The target was the 3'(2'),5'-bisphosphate nucleotidase CysQ from Pseudomonadota.

Target sequence: MRHINAGLELAPLLEKIAYDAGKQILRVYAQANINAGSKADKSPVTAADLLAHESIVRGLNATFPGVPVVSEEDEASLAWRLPTGCYWLVDPLDGTKEFLNRNGDFTVNIALIENGQATFGMVYAPAHDTFYWGGAGLGAAMREKSVVTVLQGLRSEDEDGDPSGESADANESRSLNEGGAAHLSRLRVVASKSHLNEETQTFIQQLGDVELVQAGSSLKFCTIVRGQADLYPRLGPTCEWDTAAAHAVLEGAGGVVLDIHGQPLHYGKASVLNPWFVAAARAEDARSALRLNAANLTSPQPPAQKPDHD

Starting minibinder: SEEEEIEKVLEKLQKKYKNKKLSKPEQPKLFSKAYAEIYKLGFKAPPLRKIELIWKVLEKLGIIKKKNE

Computed backbone of the complex, before any changes:
């Protein structure tokens, strides 16, 4: 009763908060459509972000009084990112490029952080009217309109076997492109529709023959959550609020988000910048991808600085 | 009981926080301190339950006033 019901109890509360923020975003989004010719003007994105931020903070404070709210839009709130703390971590609007390009792949992101772990997440794509929620040990689900789908089918039936990728039992593995297997065994890899950086391109090339799946913002994780992709490598900058909510949802569905050392991403770090990471439906796929790229991953670590924006 | 263990640990906050309405900046400080004490106990509960129990116990102890009143 306990863990399953706890996930259900948070979901409707965060759904309402995310939905209300999404309405603010969509109102601005409709107005920006009228001004589609102002390609250099980011004022509509900034307005949508701020309105969503204010809506989320108001909703979280009303629903969970006193729990700290850390938001990308509130620099002073960053002081609450304590390693042993409990707080909401918010990216009110992820996907500035998707907003400007009018492809609908922008999201509201709300995560609960406990002791450096993203224990529950809500991702809402207002243009798609689609919610994703979940957390490790709590499960995951999505809602499309009035239809709720439970997302438990990501993990293999042998997940209670040896999940350790350290066994590196290359002899036993038959999933990753060994010997040029048929396309039914091809890894489905999430890639941005925009220009991939060199590091991520090189990473993907080492995986062999893959099928590229495109998505924007935190929906890249949700593509894996839905079972439409297997792997999302990100060898580029992200901040904690860009990943936390979708990370929790993916773990609730049975997936992982690992840094290049094979450790889960964690939150409340001295810097808001994440290391490079690989998200995957199966831990063994993430670890195999990291092993195939071991030589490339000895490069200097990324600088401790925020992404250009987002 | 778990609530009683939490109650004992949080009693320590009574002398620092009187039974008064807290300003917005003070509410997160109180919550964060209470959470840190609960964490030391190793209390394992779903996230929403932890949040609710903290406020319920602080209210029971008279450290904060009931939010309905």
């Amino acid at each position: 009763m306990r863990h399953i019901n706890a996930g259900l109890e948070l979901a409707p509360l965060l759904e309402k908060i995310a939905y209300d923020a999404g309405k603010q975003i969509l109102r601005v989004y409709a107005q920006a459509n009228i001004n589609a010719g102002s390609k250099a003007d980011k004022s509509p994105v900034t307005a949508a972000d701020l309105l969503a931020h204010e809506s989320i903070v108001r909703g979280l404070n009303a629903t969970f009084p006193g729990v700290p709210v850390v938001s990308e839009e509130d620099e002073a709130s960053l002081a609450w990112r304590l390693p042993t703390g409990c707080y909401w971590l918010v990216d009110p609007l992820d996907g500035t490029k998707e907003f400007l390009n009018r492809n609908g792949d922008f999201t509201v992101n709300i995560a609960l952080i406990e002791n450096g772990q993203a224990t529950f997440g809500m991702v809402y794509a207002p243009a798609h009217d689609t919610f994703y929620w979940g957390g490790a040990g709590l499960g995951a689900a999505m809602r499309e309109k009035s239809v709720v789908t439970v997302l438990q089918g990501l993990r293999s039936e042998d997940e209670d076997g040896d999940p350790s990728g350290e066994s590196a039992d290359a002899n036993e593995s038959r999933s990753l492109n060994e010997g040029g297997a048929a396309h039914l065994s091809r890894l489905r890899v999430v890639a941005s529709k925009s220009h991939l950086n060199e590091e991520t391109q090189t990473f993907i090339q080492q995986l062999g023959d893959v099928e590229l799946v495109q998505a924007g913002s935190s929906l890249k994780f949700c593509t894996i959550v839905r079972g439409q992709a297997d792997l999302y490598p990100r060898l580029g900058p992200t901040c904690e609020w860009d990943t936390a909510a979708a990370h929790a949802v993916l773990e609730g569905a049975g997936g992982v988000v690992l840094d290049i050392h094979g450790q889960p991403l964690h939150y409340g770090k001295a810097s808001v910048l994440n290391p490079w990471f690989v998200a995957a439906a199966r831990a063994e796929d993430a670890r195999s991808a990291l092993r195939l790229n071991a030589a490339n991953l000895t490069s200097p670590q990324p600088p401790a600085q925020k992404p250009d924006h987002d | 009981s778990e609530e009683e263990e939490i109650e004992k640990v949080l009693e320590k906050l009574q002398k620092k926080y009187k039974n008064k309405k807290l300003s917005k900046p003070e509410q997160p400080k109180l919550f964060s301190k209470a959470y840190a004490e609960i964490y030391k106990l190793g209390f394992k509960a779903p996230p929403l339950r932890k949040i609710e129990l903290i406020w319920k116990v602080l209210e029971k102890l008279g450290i904060i006033k009931k939010k309905n009143e």

All structures were computed rather than measured, and each change in binding reflects how a predictive model judged that variant's interface.

The first round changed the binder's tryptophan 55 to phenylalanine, which was predicted to be severely deleterious. From the binder's third helix, Trp55 had packed against the target's Pro65 and Gly66 and hydrogen-bonded to the Pro65 backbone. Phenylalanine cannot donate that bond, which may have contributed to the variant's lack of a reliable pose.

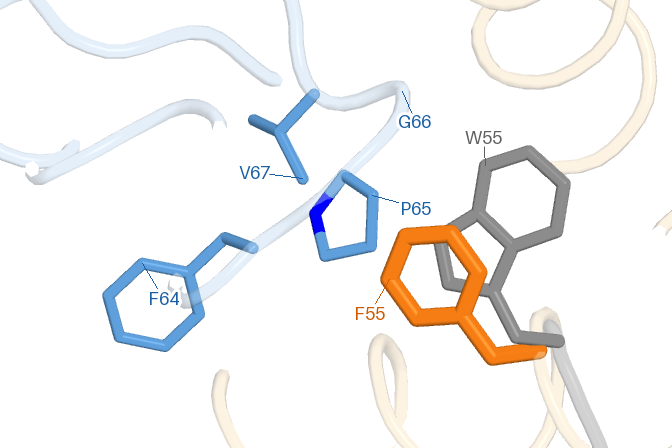
Tryptophan 55 (gray) to phenylalanine (orange), with the target's Phe64, Pro65, Gly66 and Val67 in blue. Dashes in these pictures mark polar contacts in a single prediction; the text follows the consensus of the predictions, so the two can differ.

Changing tyrosine 35 to phenylalanine, in the second helix, made the modelled interaction much weaker. The ring still lay against the target's Gly85, Cys86 and Glu114, but the hydrogen bond to Glu114 left with the hydroxyl. Binder Trp55 also lost its hydrogen bond, and binder Phe31 its contact with target Pro68, suggesting that the hydroxyl helped position the wider interface.

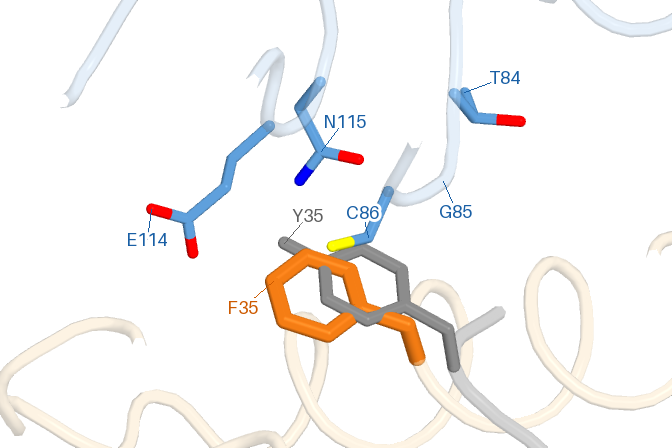
Tyrosine 35 to phenylalanine, beside target Gly85, Cys86 and Glu114.

Phenylalanine 31 to histidine scored far below the starting design, still the reference. Phe31, in the second helix, had covered the target's Gly66, Val67, Pro68 and Cys86. The variant could not be placed confidently, perhaps because a smaller, polar ring suited this largely nonpolar surface poorly.

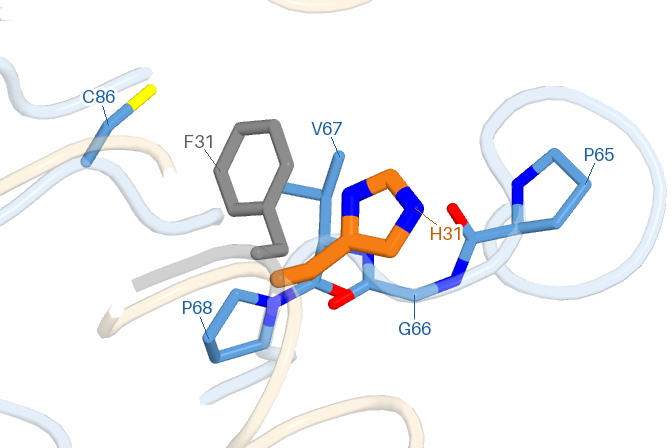
Phenylalanine 31 to histidine, overlaid on the reference pose near target Gly66, Val67, Pro68 and Cys86.

Tryptophan 55 to valine was computed to be unfavorable. The short side chain only grazed the target's Pro65 and made no hydrogen bond. New contacts elsewhere, including hydrogen bonds from the binder's Pro25 backbone to target Trp80 and from its Ser32 to the target's Cys86 backbone, may explain why valine cost less than phenylalanine had.

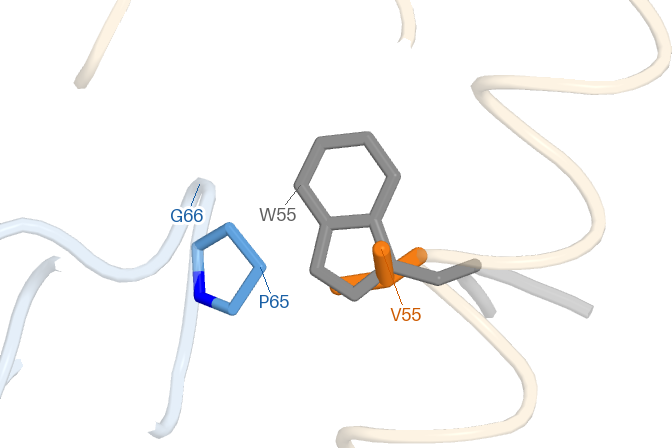
Tryptophan 55 to valine, beside target Pro65 and Gly66.

Replacing proline 46 with leucine was predicted to be highly damaging. Pro46, in the loop before the third helix, had rested on the target's Ala6, and no dependable pose remained without it. So modest a contact hardly explained the loss; proline's rigid backbone may have shaped the entry to the helix.

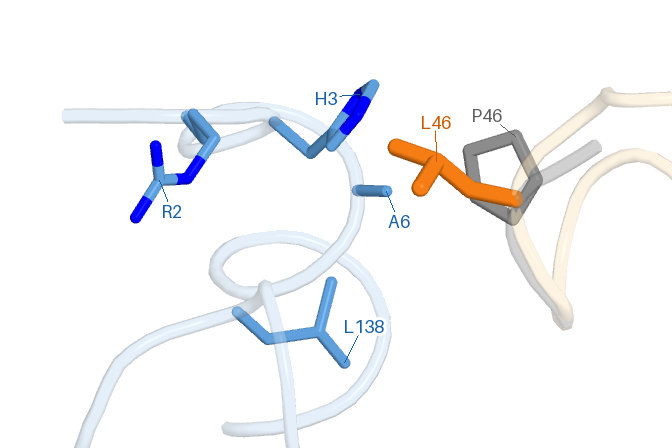
Proline 46 to leucine, near target Arg2, His3 and Ala6.

The next round, proline 28 to alanine, scored far below the reference. In the second helix, Pro28 had nestled against the target's Pro68 and Trp80. Alanine offered less surface and no polar group to compensate, a possible reason that its placement was uncertain.

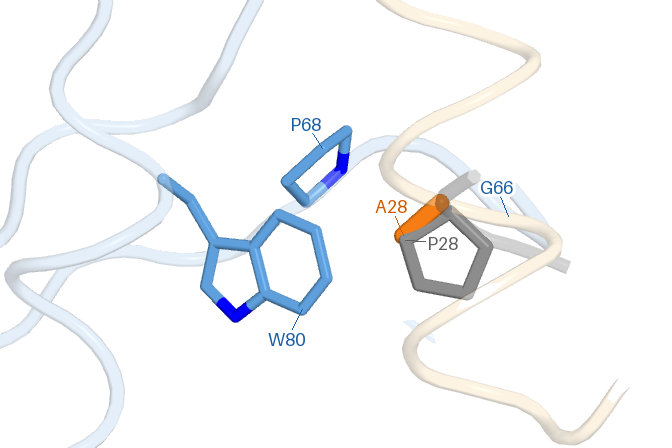
Proline 28 to alanine, beside target Gly66, Pro68 and Trp80.

With glutamine 27 changed to histidine, the modelled interaction got weaker. Gln27, also in the second helix, had only brushed the target's Pro65 and Gly66, and histidine brushed Gly66 alone. Binder Trp55 lost its packing on Gly66, but these small shifts gave no clear explanation.

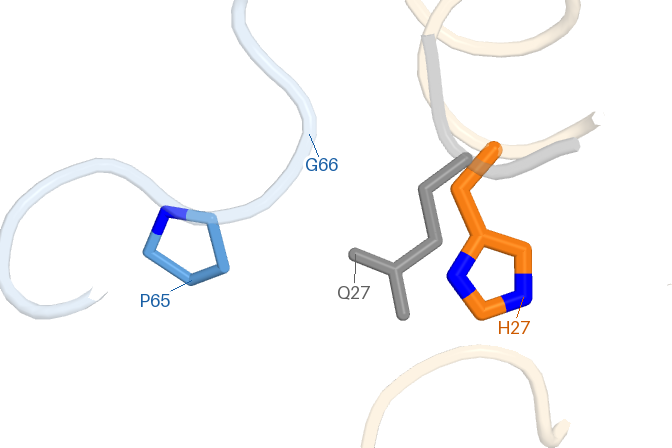
Glutamine 27 to histidine, near target Pro65 and Gly66.

Proline 28 to serine was predicted to be beneficial. Serine kept the packing on the target's Pro68 and Trp80 and added a hydrogen bond to the Gly66 backbone, although binder Trp55 no longer packed on Gly66. Since similarly small alanine had fared badly, the hydroxyl probably made the difference. This variant became the reference.

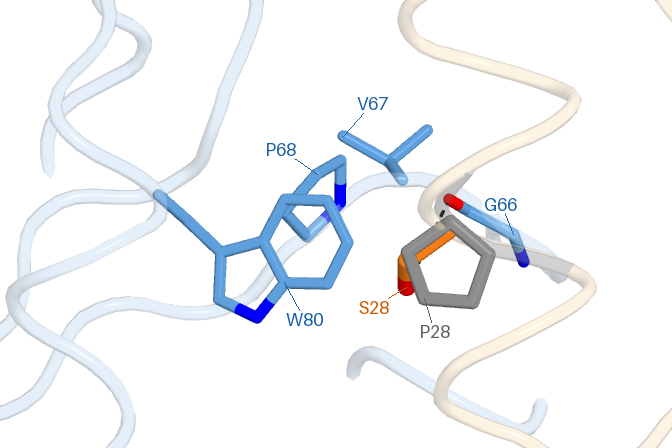
Proline 28 to serine, with target Gly66, Val67, Pro68 and Trp80.

Tryptophan 55 to phenylalanine, repeated with Ser28 present, was predicted to be neutral. Both rings packed on the target's Pro65, while binder Lys29 lost contact with target Trp80. In this reference Trp55 showed no hydrogen bond to forfeit, which may explain the contrast with the first round. The substitution was not kept.

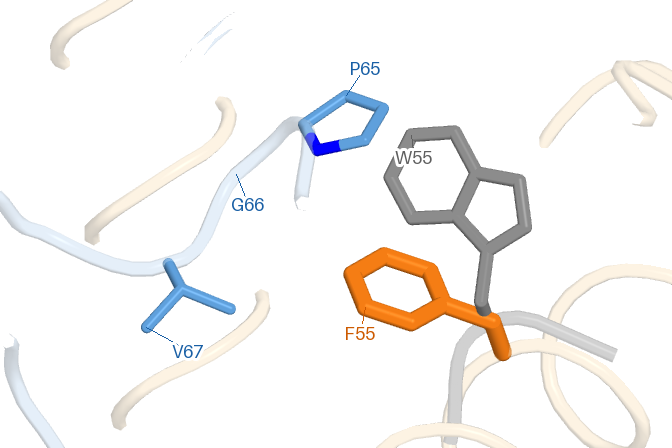
Tryptophan 55 to phenylalanine in the Ser28 design, beside target Pro65, Gly66 and Val67.

Proline 46 to aspartate was computed to be strongly unfavorable. The packing on the target's Ala6 gave way to a complex that could not be modelled confidently. Nonpolar leucine and charged aspartate had now fared alike, which pointed to a need for proline's shape or rigidity.

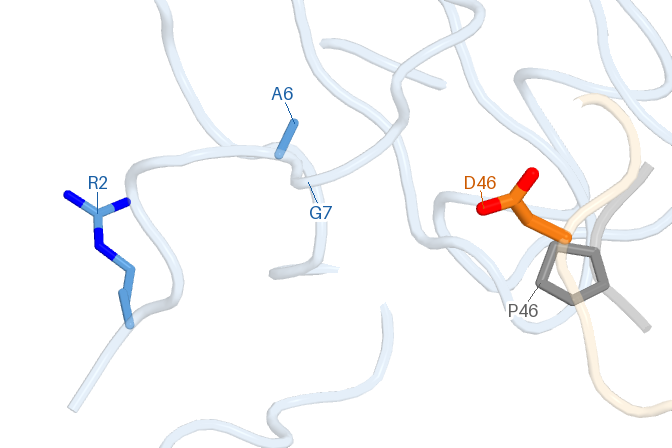
Proline 46 to aspartate, near target Arg2, Ala6 and Gly7.

Lysine 29 to arginine, in the second helix, scored about level with the reference. Either long, positive side chain could lie against the target's Trp80. Binder Trp55 regained its contact with target Gly66, and binder Glu52 no longer sat close to the like-charged target Glu9, but neither shift brought a clear gain. Lysine stayed.

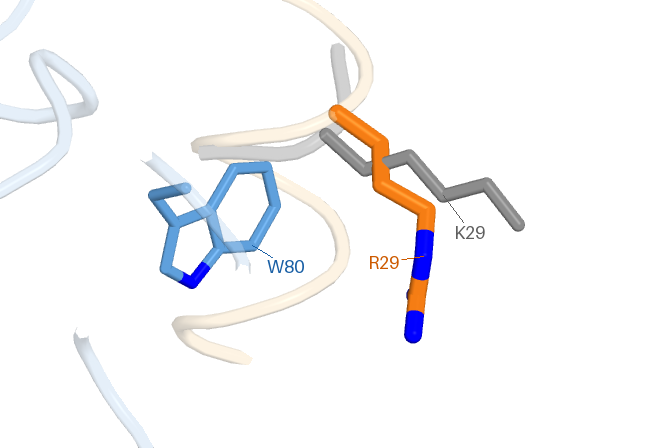
Lysine 29 to arginine, beside target Trp80.

Isoleucine 51 to leucine was predicted to be tolerated, without advantage. From the third helix, Ile51 had touched the target's Val67 and Leu112, whereas leucine touched Phe64. Binder Glu52 again drew away from target Glu9. One hydrophobic contact had apparently been traded for another, and the reference was unchanged.

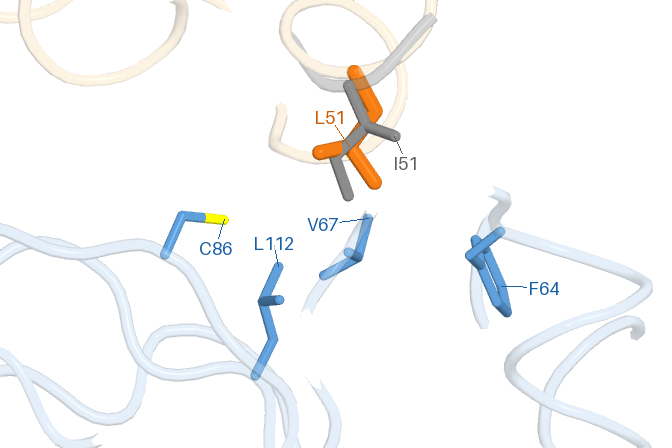
Isoleucine 51 to leucine, among target Phe64, Val67, Cys86 and Leu112.

The modelled interaction became far weaker when lysine 50 was changed to aspartate. Lys50, in the third helix, had formed a salt bridge with the target's Glu114. No reliable pose emerged, probably because the charge reversal replaced attraction with repulsion at the same carboxylate that held binder Tyr35.

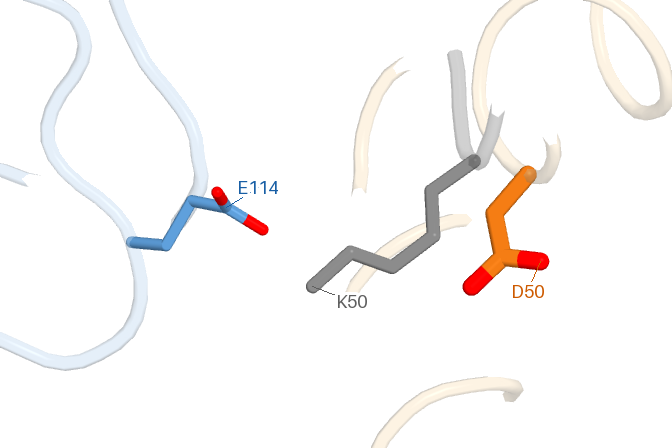
Lysine 50 to aspartate, overlaid on the reference pose beside target Glu114.

Isoleucine 51 to phenylalanine scored above the reference. The ring retained the contacts with the target's Val67 and Leu112 and also reached Phe64 and Cys86, apparently filling a hydrophobic patch that isoleucine and leucine had each covered only partly. Binder Ser28 and Phe31 both lost contact with target Pro68, and Phe31 also with Cys86. The new reference carried Ser28 and Phe51.

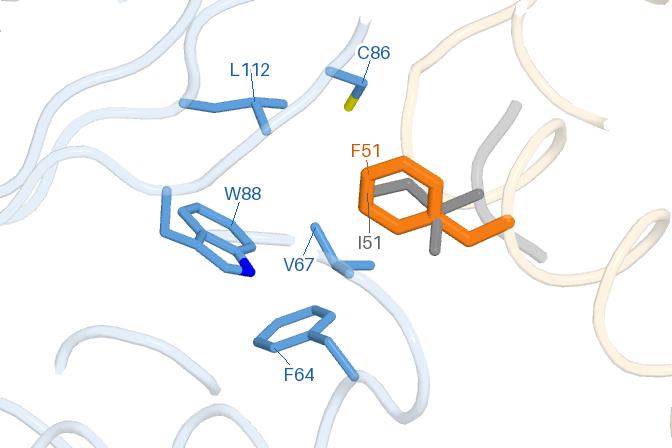
Isoleucine 51 to phenylalanine, among target Phe64, Val67, Cys86, Trp88 and Leu112.

Leucine 48 to phenylalanine was predicted to be deleterious. Leu48, in the third helix, had packed on the target's Leu10, and phenylalanine touched Glu9, Leu13 and Phe64 as well. The contacts alone did not explain this result, though the ring may have fitted awkwardly against the target helix.

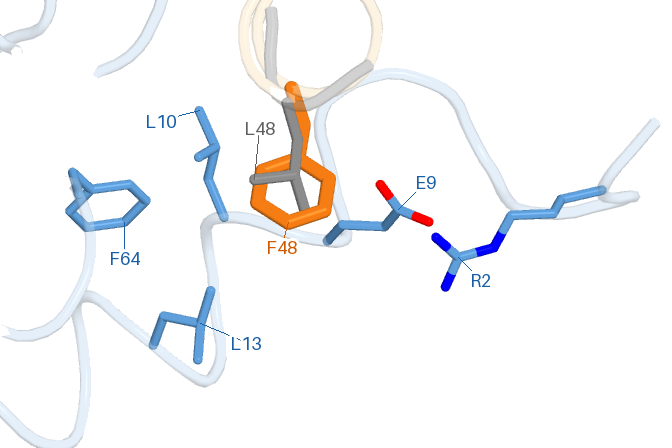
Leucine 48 to phenylalanine, beside target Glu9, Leu10, Leu13 and Phe64.

Serine 28 to isoleucine was computed to be unfavorable. Isoleucine packed on the target's Trp80 and recovered Pro68, but gave up the hydrogen bond to the Gly66 backbone. Binder Ile64 gained contact with target Pro65, while binder Pro47 lost contact with target Glu114. As with proline, nonpolar packing seemed worth less here than serine's bond.

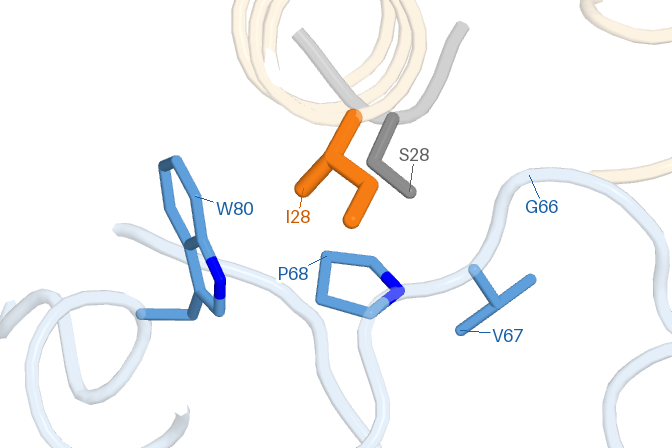
Serine 28 to isoleucine, with target Gly66, Val67, Pro68 and Trp80.

Leucine 48 to glutamate scored far below the reference and left no trustworthy pose. A side chain that had packed on the target's Leu10 now carried a charge, which was probably costly to bury and may have been repelled by the neighboring target Glu9.

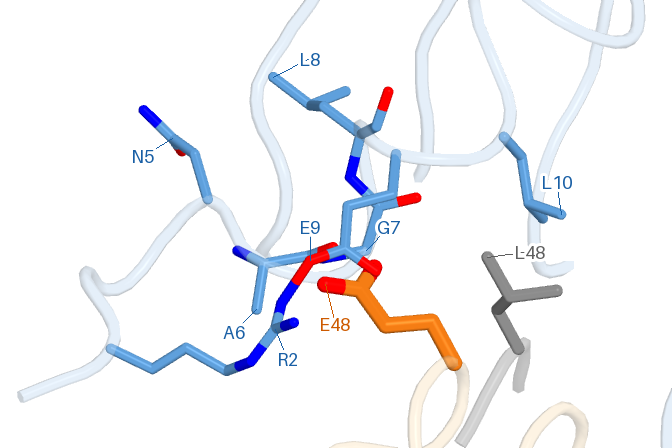
Leucine 48 to glutamate, overlaid on the reference pose near target Ala6, Glu9 and Leu10.

The best design combined proline 28 to serine with isoleucine 51 to phenylalanine. It scored far above the starting design, and its interface was predicted with confidence.

Final sequence: SEEEEIEKVLEKLQKKYKNKKLSKPEQSKLFSKAYAEIYKLGFKAPPLRKFELIWKVLEKLGIIKKKNE

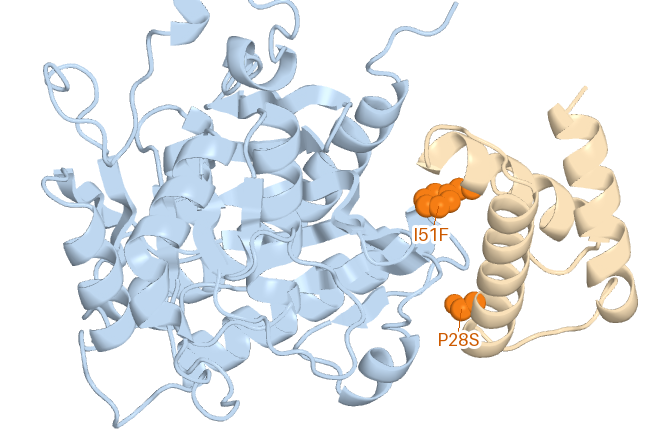
The final complex, with the target in pale blue, the binder in pale orange and the changed side chains, Ser28 and Phe51, as orange spheres.

Overall, the predictions favored a hydrophobic center bordered by specific polar bonds. The center called for aromatic rings at binder position 51, against the target's Phe64, Val67, Cys86 and Leu112, and at position 31, against Gly66 and Val67. Beside it, the binder's Pro46, Pro47 and Leu48 met the target helix bearing Ala6 and Leu10, with proline preferred at 46 and a medium-sized aliphatic side chain at 48.

The target's Glu114 was best served by a tyrosine hydroxyl at binder position 35 and a positive charge at 50. Its loop backbone favored a small hydrogen-bond donor at 28, bonding to Gly66, and tryptophan at 55, which bonded to Pro65 in the final design, although phenylalanine was tolerated there once Ser28 was present. Position 29 accepted lysine or arginine.

The computed results argued against acidic residues at 48 or 50, histidine at 27 or 31, removing the hydroxyls at 28 and 35, and replacing Pro46. Added bulk was favored at 51, where it spanned a nonpolar patch, but not at 48, despite the wider contact it made.